Scientist: Which surface does this antibody Fv cover on its target, a bacterial DNA polymerase beta domain protein region? These are the sequences.

Target: MSVPTAPEAIPSLFAREVRKRLGAHLKELRLFGSRARGDARVNSDYDMLVIVDARSPEIRATILDIEVDLIARYGVLVTSLVRSEAEWEQRQGTPLALNIEREGRRL

Starting design: VH: QVQLVQSGAEVKKPGASVKVSCKASGYTFTKYYIEWVRQAPRQGLEWMGEILPVANFIRLNQKFKDRVTMTRDTSTSTVYMELSSLRSEDTAVYYCARLDFARFEIYWGQGTLVTVSS VL: DIVMTQTPLSLSVTPGQPASISCRSSQSLEEFYDPFGLYWYLHKPGQPPQLLIYEVSKRASGVPDRFSGSGSGTDFTLKISRVEAEDVGVYYCMQSSQFPPTFGGGTKVEIK

Predicted complex (target, then binder):
Amino acid sequence: MSVPTAPEAIPSLFAREVRKRLGAHLKELRLFGSRARGDARVNSDYDMLVIVDARSPEIRATILDIEVDLIARYGVLVTSLVRSEAEWEQRQGTPLALNIEREGRRL
Amino acid sequence: QVQLVQSGAEVKKPGASVKVSCKASGYTFTKYYIEWVRQAPRQGLEWMGEILPVANFIRLNQKFKDRVTMTRDTSTSTVYMELSSLRSEDTAVYYCARLDFARFEIYWGQGTLVTVSS
Amino acid sequence: DIVMTQTPLSLSVTPGQPASISCRSSQSLEEFYDPFGLYWYLHKPGQPPQLLIYEVSKRASGVPDRFSGSGSGTDFTLKISRVEAEDVGVYYCMQSSQFPPTFGGGTKVEIK
Repeated sequence: MSVPTAPEAIPSLFAREVRKRLGAHLKELRLFGSRARGDARVNSDYDMLVIVDARSPEIRATILDIEVDLIARYGVLVTSLVRSEAEWEQRQGTPLALNIEREGRRL
Repeated sequence: QVQLVQSGAEVKKPGASVKVSCKASGYTFTKYYIEWVRQAPRQGLEWMGEILPVANFIRLNQKFKDRVTMTRDTSTSTVYMELSSLRSEDTAVYYCARLDFARFEIYWGQGTLVTVSS
Repeated sequence: DIVMTQTPLSLSVTPGQPASISCRSSQSLEEFYDPFGLYWYLHKPGQPPQLLIYEVSKRASGVPDRFSGSGSGTDFTLKISRVEAEDVGVYYCMQSSQFPPTFGGGTKVEIK
């Protein structure tokens, strides 16, 4: 069974849905990994940094629901790295954080 | 309430295949991943893979990729895990599970003992 | 795959005494998408595994406060402040920071 073509770029669609559902809890969104670098393969997943005021089971469940909807509708895997502002600040200098700062795209 | 009910115990010979079913009820079957975990009698727990029924989206532990097939039947709210080319080390209890992120609980099936012996 | 190494392999504990179980990952979980992807399970024979701790230190629903988790990087610890008879079983750590999820080898806890 074929999947529909998405009406816009997957990062933009993800960003719009996350903003709508998280509202003021959302502080920042970035695309990173191979899709941000431009060396992604056709089937590469989308790696997202999602910075929120505080992590909670409710926020994690909401983001998972959005990811599940994208798989169900468009056959694409989005993997989210969810951090609070404080957690992201504490992790500056790690290899992953340095890569995201260097190559990430703000959404 | 969420329930996952698995098929009964099976005894198989080396080289055969086994297909374990996991029937879900009490929630929207298609929108949640079902995961499979096994436990051998003297081994630790081992994550085998997962399926998202709405999209038939499957991710497998590479260890099992060539031997495991996961399928689902949305009309009966049932997922299946089939393990082929059985070996004695595949003797284990196989569990299906669904994670509840809102309560951070895991809903487990009762487990299915698969015994592989000559 | 990340290898999770648990110590000790078994514990024999007098009721009411503390227990401590260590879990070490072959790579720092700080290097991955979810550095908090460290979980603890209790498995009793004849029952499915029970989730005790998620995200390193958060207790799952219904888990008594005598259970606590801590750690970061490669080193993680589960502590039981006062072991009770119902705590007998095999304890496993699990990481989900890097696909695929992997479990430690288990620590059997018994009452002496």

Colleague: It covers a patch of helices and neighbouring strands, with both hydrophobic and charged side chains. Every structure and binding effect we discuss is computed rather than measured. Numbering runs sequentially along each chain, without an antibody scheme. Binder residues carry VH or VL, and the others belong to the target. Each candidate is made from and compared with the best design so far, the reference.

Scientist: Is the binder improved by VL Phe36Asp, in CDR-L1?

Colleague: It appears not; predicted binding hardly changes. The ring rests against Arg55 and Glu87, whereas aspartate forms a salt bridge with Arg55 but sits near the like charge of Glu87. Attraction and repulsion may cancel. VH Phe101 also loses contact with Ala61. The starting design remains the reference.

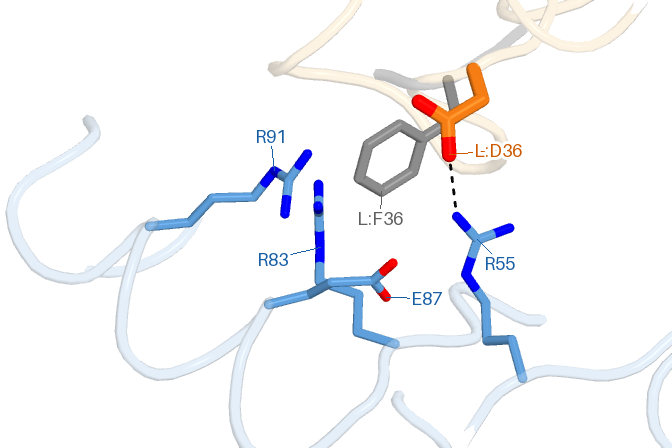
VL Phe36Asp, with the old side chain gray, the new one orange, and target Arg55, Arg83, Glu87 and Arg91 blue. Only one of the repeated predictions is pictured each time, with dashes for its possible hydrogen bonds; a bond that most other predictions lack is treated as absent in the text.

Scientist: What's the predicted effect of VL Phe32Trp, in the same loop?

Colleague: Neutral. Either ring only grazes Leu81, Arg83 and Leu96, so the extra bulk seems to find nothing more to hold. It is not kept.

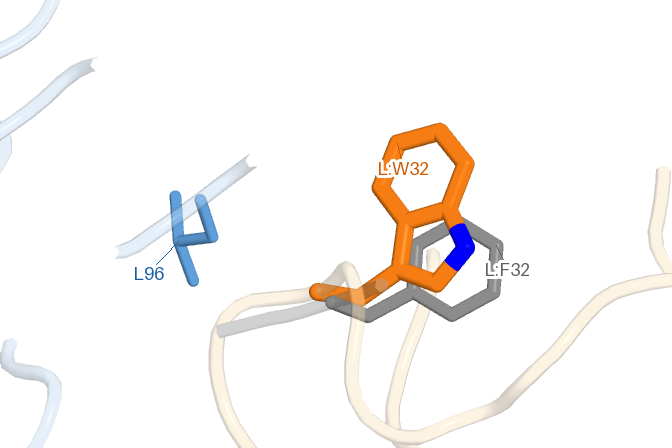
VL Phe32Trp beside target Leu96.

Scientist: Is VL Phe36Val likely to make the binder stickier?

Colleague: No, it is predicted to be far less sticky. Valine may be too short to reproduce the ring's packing on Arg55 and Glu87, and unlike aspartate it offers no charge in exchange. That is inference, as the complex cannot be modelled reliably.

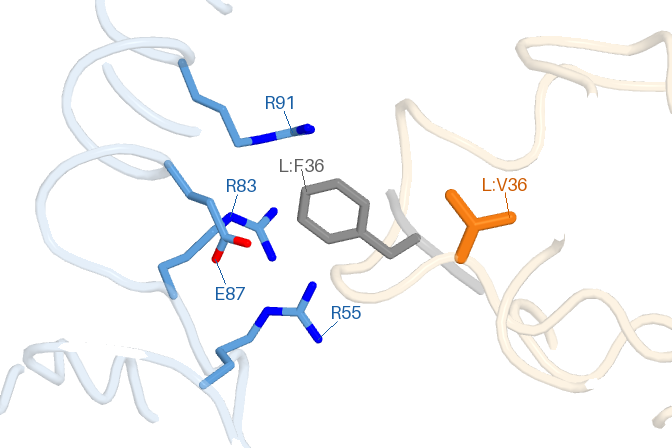
VL Phe36Val with target Arg55, Arg83, Glu87 and Arg91.

Scientist: Is weaker binding expected from VH Val54Ile, VH Phe57Gly and VL Tyr33Phe together?

Colleague: Yes, much weaker binding is predicted, and the bound arrangement is uncertain. In the reference's CDR-H2, VH Val54 touches Ala72 and VH Phe57 covers Ile71 and Leu77. VL Tyr33 lies against target Phe32, Asp47 and Thr79, with a hydrogen bond to Asp47 and a backbone hydrogen bond to Arg83. Losing the VH ring or the VL hydroxyl could hurt, but their effects cannot be separated.

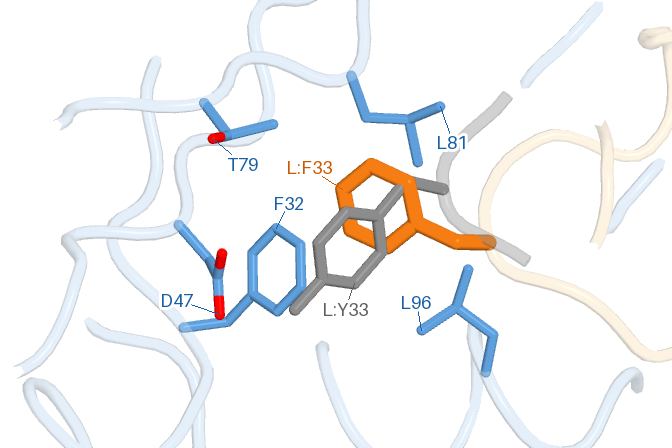
VL Tyr33Phe among target Phe32, Asp47, Thr79, Leu81 and Leu96.

Scientist: Does VH Lys31Arg, in CDR-H1, improve the binder?

Colleague: It appears so; predicted binding strengthens, and this becomes the reference. Lysine pairs with Asp69, while arginine pairs with Asp65 as well and leans on Val68. Its broad guanidinium group probably suits acids a helical turn apart. The gain comes despite VH Phe101 losing contact with Ala61.

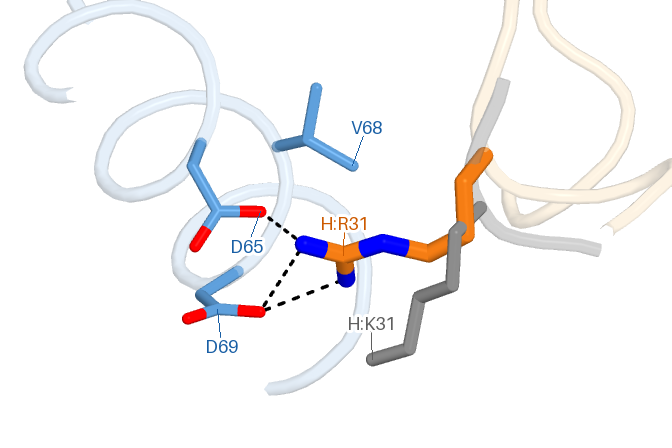
VH Lys31Arg beside target Asp65, Val68 and Asp69.

Scientist: What's the effect of VH Tyr33Trp, VH Leu52Phe and VH Ala102Gly, spread across the VH loops?

Colleague: Negative, by prediction. VH position 33 trades a faint touch on Ile71 for one on Leu77, and VH position 52 still covers Val68 and Ile71. VH position 102 brushes Arg60 and Leu64 instead of Pro57 and Ala61. These small shifts don't explain the loss.

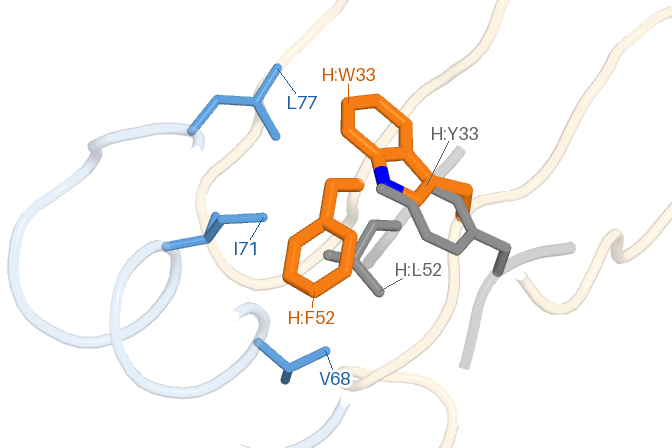
VH Leu52Phe and VH Tyr33Trp near target Val68, Ile71 and Leu77.

Scientist: Are VH Arg31Ala and VL Tyr33Asn likely to make it stickier?

Colleague: No, far weaker binding is predicted, with no dependable model of the complex. Alanine cannot form salt bridges with Asp65 and Asp69, and asparagine lacks the ring that meets target Phe32 and Thr79. Either loss could contribute.

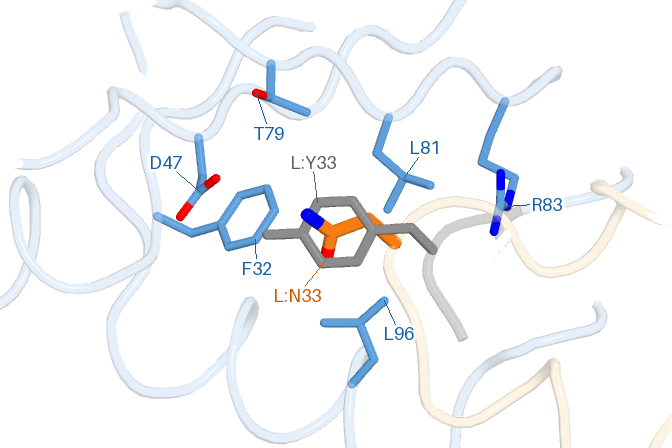
VL Tyr33Asn with target Phe32, Asp47, Thr79 and Arg83.

Scientist: Should we expect VH Leu52Tyr, VH Val54Ile and VL Tyr33Ala to weaken binding?

Colleague: Yes, a large loss is expected, and the binder's placement is unresolved. The VH replacements add bulk where the reference meets Val68, Ile71 and Ala72, while the VL alanine removes tyrosine's ring and the hydroxyl suited to Asp47. Crowding and lost contact are both plausible.

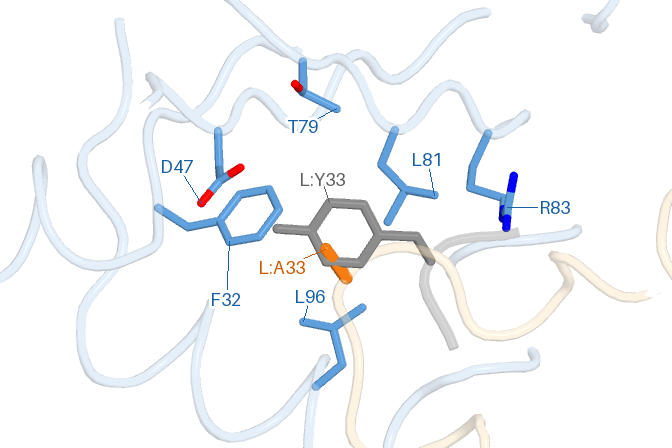
VL Tyr33Ala with target Phe32, Asp47, Thr79 and Leu81.

Scientist: Is the binder improved by VH Arg31Ser alone?

Colleague: It appears not; computed binding worsens. Serine merely skims Val68, and the links to Asp65 and Asp69 disappear. VH Arg103 picks up Asp65 and VH Phe104 meets Pro57, apparently without compensating. This suggests that a long, positive side chain matters at VH position 31.

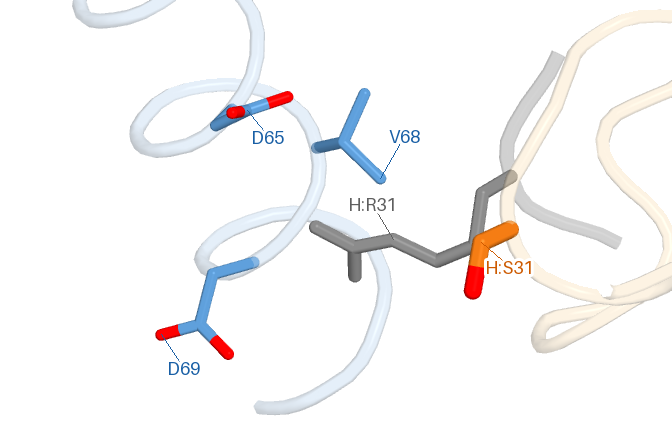
VH Arg31Ser beside target Asp65, Val68 and Asp69.

Scientist: And the predicted effect of VL Tyr33Trp?

Colleague: Neutral, so the reference stands. Tryptophan gives up tyrosine's hydrogen bonds and its contact with target Phe32, and lies along Thr79, Ser80 and Leu81. That strand packing, with a new salt bridge from VL Asp34 to Arg83, may balance the losses.

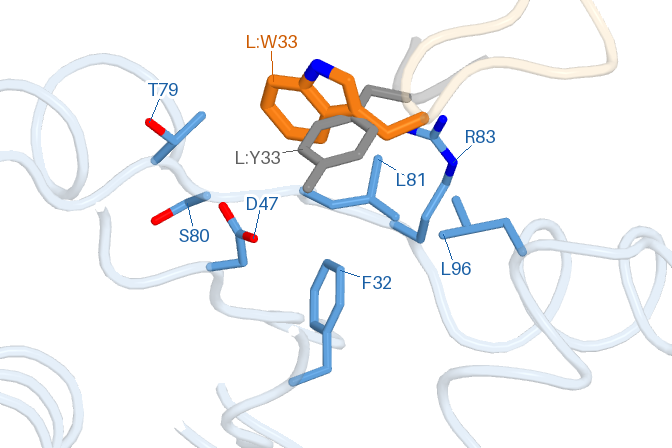
VL Tyr33Trp near target Phe32, Asp47, Thr79, Ser80 and Leu81.

Scientist: Is VL Phe32Leu combined with VL Phe36Asp likely to be stickier?

Colleague: Yes, it is predicted to be stickier, and both replacements enter the reference. VL Leu32 makes a backbone hydrogen bond to Arg83, which the old ring only brushes. VL Asp36 again trades ring packing for a salt bridge with Arg55, close to Glu87. Meanwhile, Asp65 switches partners from VH Arg31 to VH Arg103. Since the aspartate alone is neutral in the starting design, the leucine or the combination may be responsible.

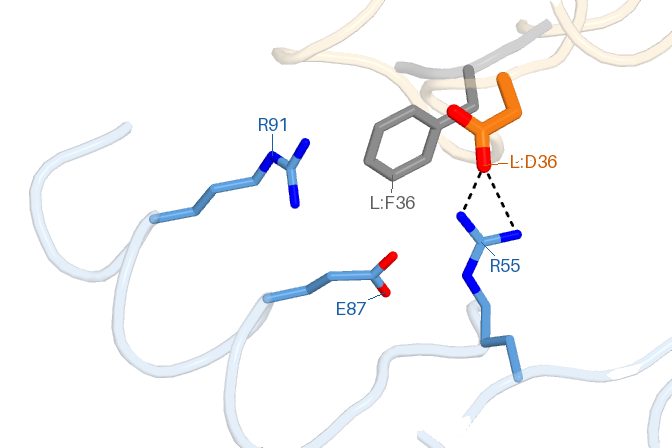
VL Phe36Asp with target Arg55, Glu87 and Arg91.

Scientist: Is a candidate with VH Phe57Arg, VH Ala102Lys and VH Phe104Asp predicted to bind less well?

Colleague: Yes, far weaker binding is expected. VH Arg57 preserves the contacts with Ile71 and Leu77 and adds a salt bridge to Asp45. In CDR-H3, however, VH Lys102 exchanges alanine's packing against Arg60 and Leu64 for a backbone hydrogen bond to Arg60, and VH Asp104 lets go of Pro57. VH Leu52 also loses Val68. The lost packing may outweigh the new polar contacts.

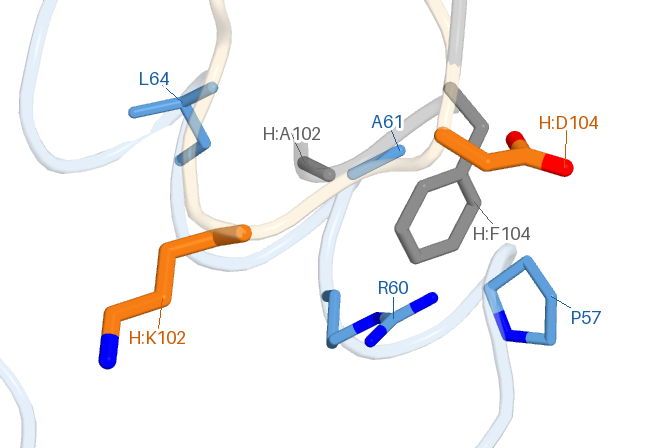
VH Ala102Lys and VH Phe104Asp beside target Pro57, Arg60, Ala61 and Leu64.

Scientist: Do VH Arg31His and VH Val54Tyr improve it?

Colleague: It appears not; modelled binding worsens sharply. Histidine, shorter and mostly uncharged, loses the bridge to Asp69 and scarcely reaches Val68. The tyrosine touches Ala72 just as valine does. VH Arg103 loses Asp65, although VL Tyr33 gains a hydrogen bond to the Thr79 backbone. Lost charge pairing is a plausible cause, but the added bulk may matter too.

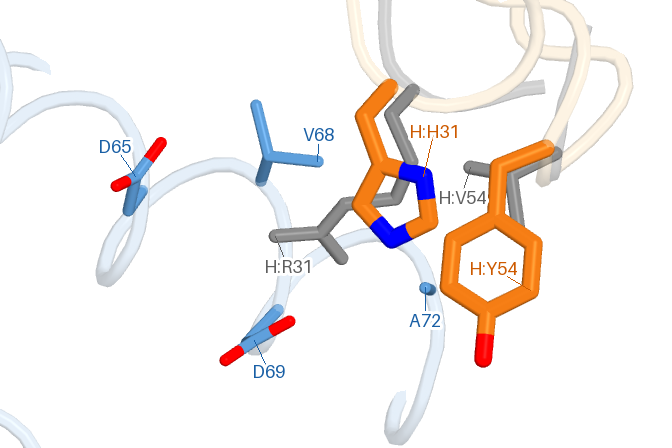
VH Arg31His and VH Val54Tyr with target Asp65, Val68, Asp69 and Ala72.

Scientist: How would you sum up the effect of VL Tyr33Lys?

Colleague: Positive in the prediction, making it the new reference. Tyrosine sits against target Phe32, Thr79 and Leu81 and hydrogen-bonds to Asp47. Lysine instead lies along Asp47 and forms salt bridges with it and Asp45, so a positive charge seems to suit this acidic spot. VH Arg31 also takes Asp65 back from VH Arg103, and VL Glu30 meets Pro95.

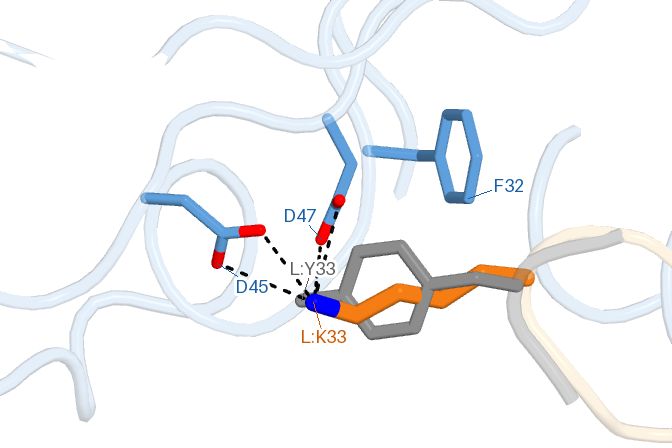
VL Tyr33Lys near target Phe32, Asp45 and Asp47, with the old binder laid onto the new pose.

Scientist: Is VL Lys33Ala likely to make that reference stickier?

Colleague: No, it is expected to be less sticky. Alanine only grazes target Phe32, Asp47, Leu81 and Leu96. It probably falls short because it supplies neither lysine's salt bridges nor the packing of an aromatic ring.

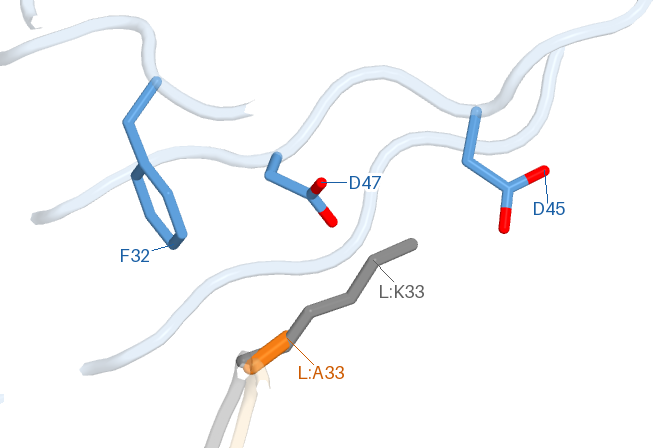
VL Lys33Ala near target Phe32, Asp45 and Asp47.

Scientist: Would weaker binding be expected with VH Ala55Ile, VH Ala102Met and VL Pro35Met?

Colleague: Yes, much weaker binding is predicted. VH Ile55 reaches Ala72 as well as Ile71, and VL position 35 moves from Leu96 to Arg83 and Arg91. VH Met102 loses alanine's close fit against Pro57 and Arg60. Elsewhere, VH Arg103 gains Leu64 and Asp65, but VH Arg59 loses Leu77, VL Glu30 loses Pro95 and VL Lys33 loses Asp45. The larger side chains may shift the whole fit, though none can be singled out.

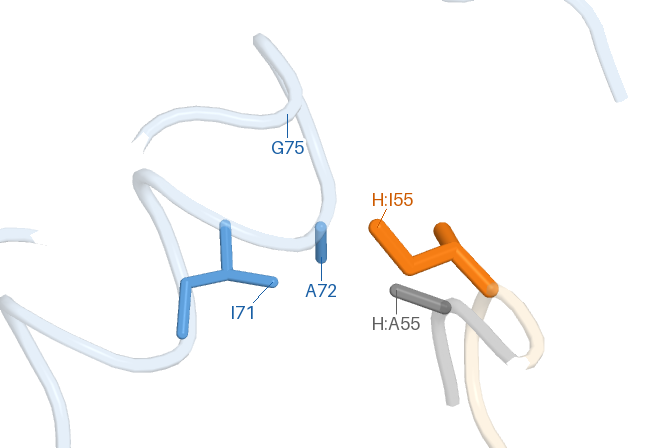
VH Ala55Ile beside target Ile71, Ala72 and Gly75.

Scientist: Is the binder improved by VH Phe101Arg, VL Pro35Leu and VL Ser97Ala?

Colleague: It appears so; predicted binding improves, and all three are carried forward. VH Arg101 rests on Leu64 as the ring does, VL position 35 moves from Leu96 to Arg91, and VL position 97, in CDR-L3, makes no lasting target contact either way. The benefit may come through their neighbours: VH Ala102 meets Ala61, VH Arg103 pairs with Glu58, and VL Asp34 pairs with Arg91. Against that, VH Arg59 leaves Leu77, and VL Lys33 loses its Asp45 bridge and its packing on Asp47. No single replacement can take the credit.

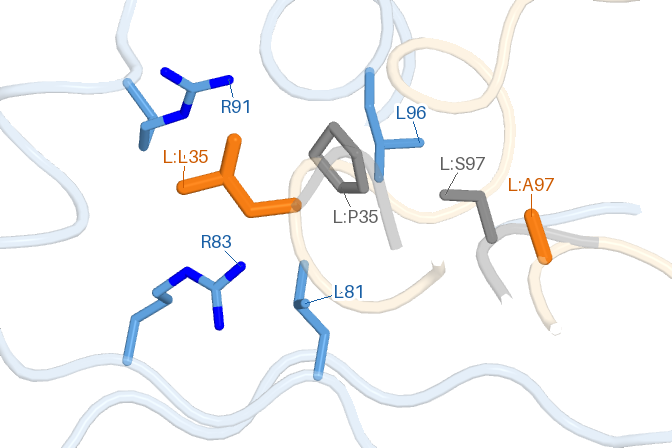
VL Pro35Leu and VL Ser97Ala with target Leu81, Arg83, Arg91 and Leu96.

Scientist: What's the predicted effect of VH Arg31Tyr with VL Asp34Phe?

Colleague: Negative. Tyrosine keeps Val68 but gives up the bonds to Asp65 and Asp69. Phenylalanine spreads over Leu81, Arg83, Trp88, Arg91, Leu96 and target Ala97, but forfeits aspartate's salt bridges to Arg83 and Arg91. The wider packing apparently cannot repay the charge pairing lost across both sites.

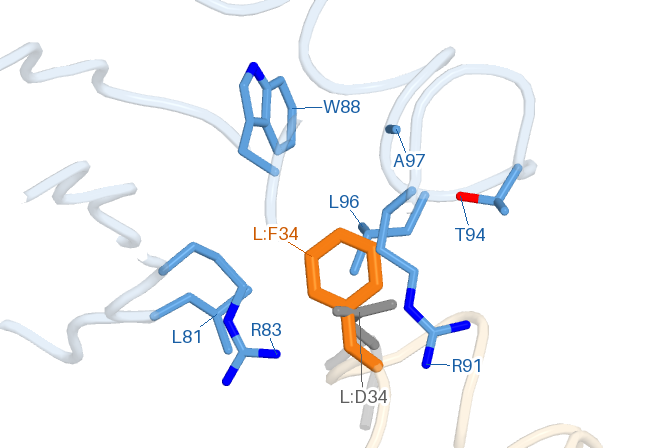
VL Asp34Phe among target Leu81, Arg83, Trp88, Arg91, Leu96 and Ala97.

Scientist: Which design comes out best overall?

Colleague: The one carrying VH Lys31Arg and VH Phe101Arg, with VL Phe32Leu, VL Tyr33Lys, VL Pro35Leu, VL Phe36Asp and VL Ser97Ala. It is predicted to bind far better than the start, and its interface is modelled with confidence.

Its sequence is: VH: QVQLVQSGAEVKKPGASVKVSCKASGYTFTRYYIEWVRQAPRQGLEWMGEILPVANFIRLNQKFKDRVTMTRDTSTSTVYMELSSLRSEDTAVYYCARLDRARFEIYWGQGTLVTVSS VL: DIVMTQTPLSLSVTPGQPASISCRSSQSLEELKDLDGLYWYLHKPGQPPQLLIYEVSKRASGVPDRFSGSGSGTDFTLKISRVEAEDVGVYYCMQSAQFPPTFGGGTKVEIK

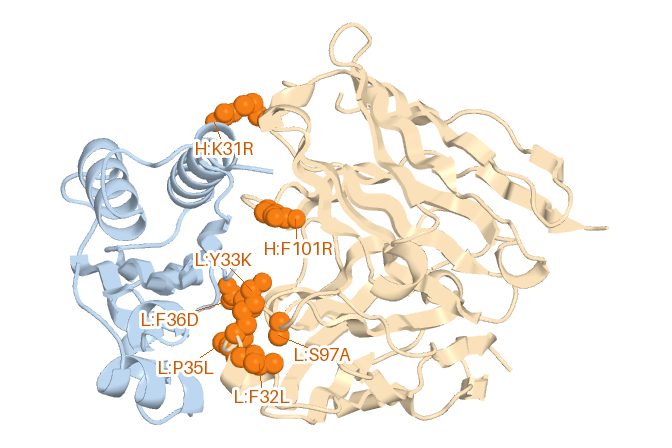
The whole final complex, with the target pale blue, the binder pale orange and the side chains that differ from the start as orange spheres.

Scientist: So what does this target want from a binder?

Colleague: The predictions favor matched charges around a hydrophobic helix face. The clearest preference is arginine at VH position 31, spanning Asp65 and Asp69. Beside it, VH Leu52, VH Ala55 and VH Phe57 supply nonpolar cover for Val68, Ile71 and Ala72. CDR-H3 continues along the helix, with VH Arg101 on Leu64, VH Ala102 and VH Phe104 on Arg60, and VH Arg103 paired with Glu58.

In VL, they favor acids facing the target's arginines. In the best design, VL Glu30 pairs with Arg91, VL Asp34 with Arg83 and Arg91, VL Asp36 now with Arg83, and VL Glu55 with Arg55. At VL position 33, lysine is preferred to tyrosine or alanine, although it is not among that design's main contacts.

They argue against serine at VH position 31, alanine at VL position 33 and valine at VL position 36. With less certainty, because those replacements come in groups, they also discourage enlarging VH Val54 or VH Ala102, removing the rings of VH Phe57 or VH Phe104, and trading salt bridges for aromatic bulk.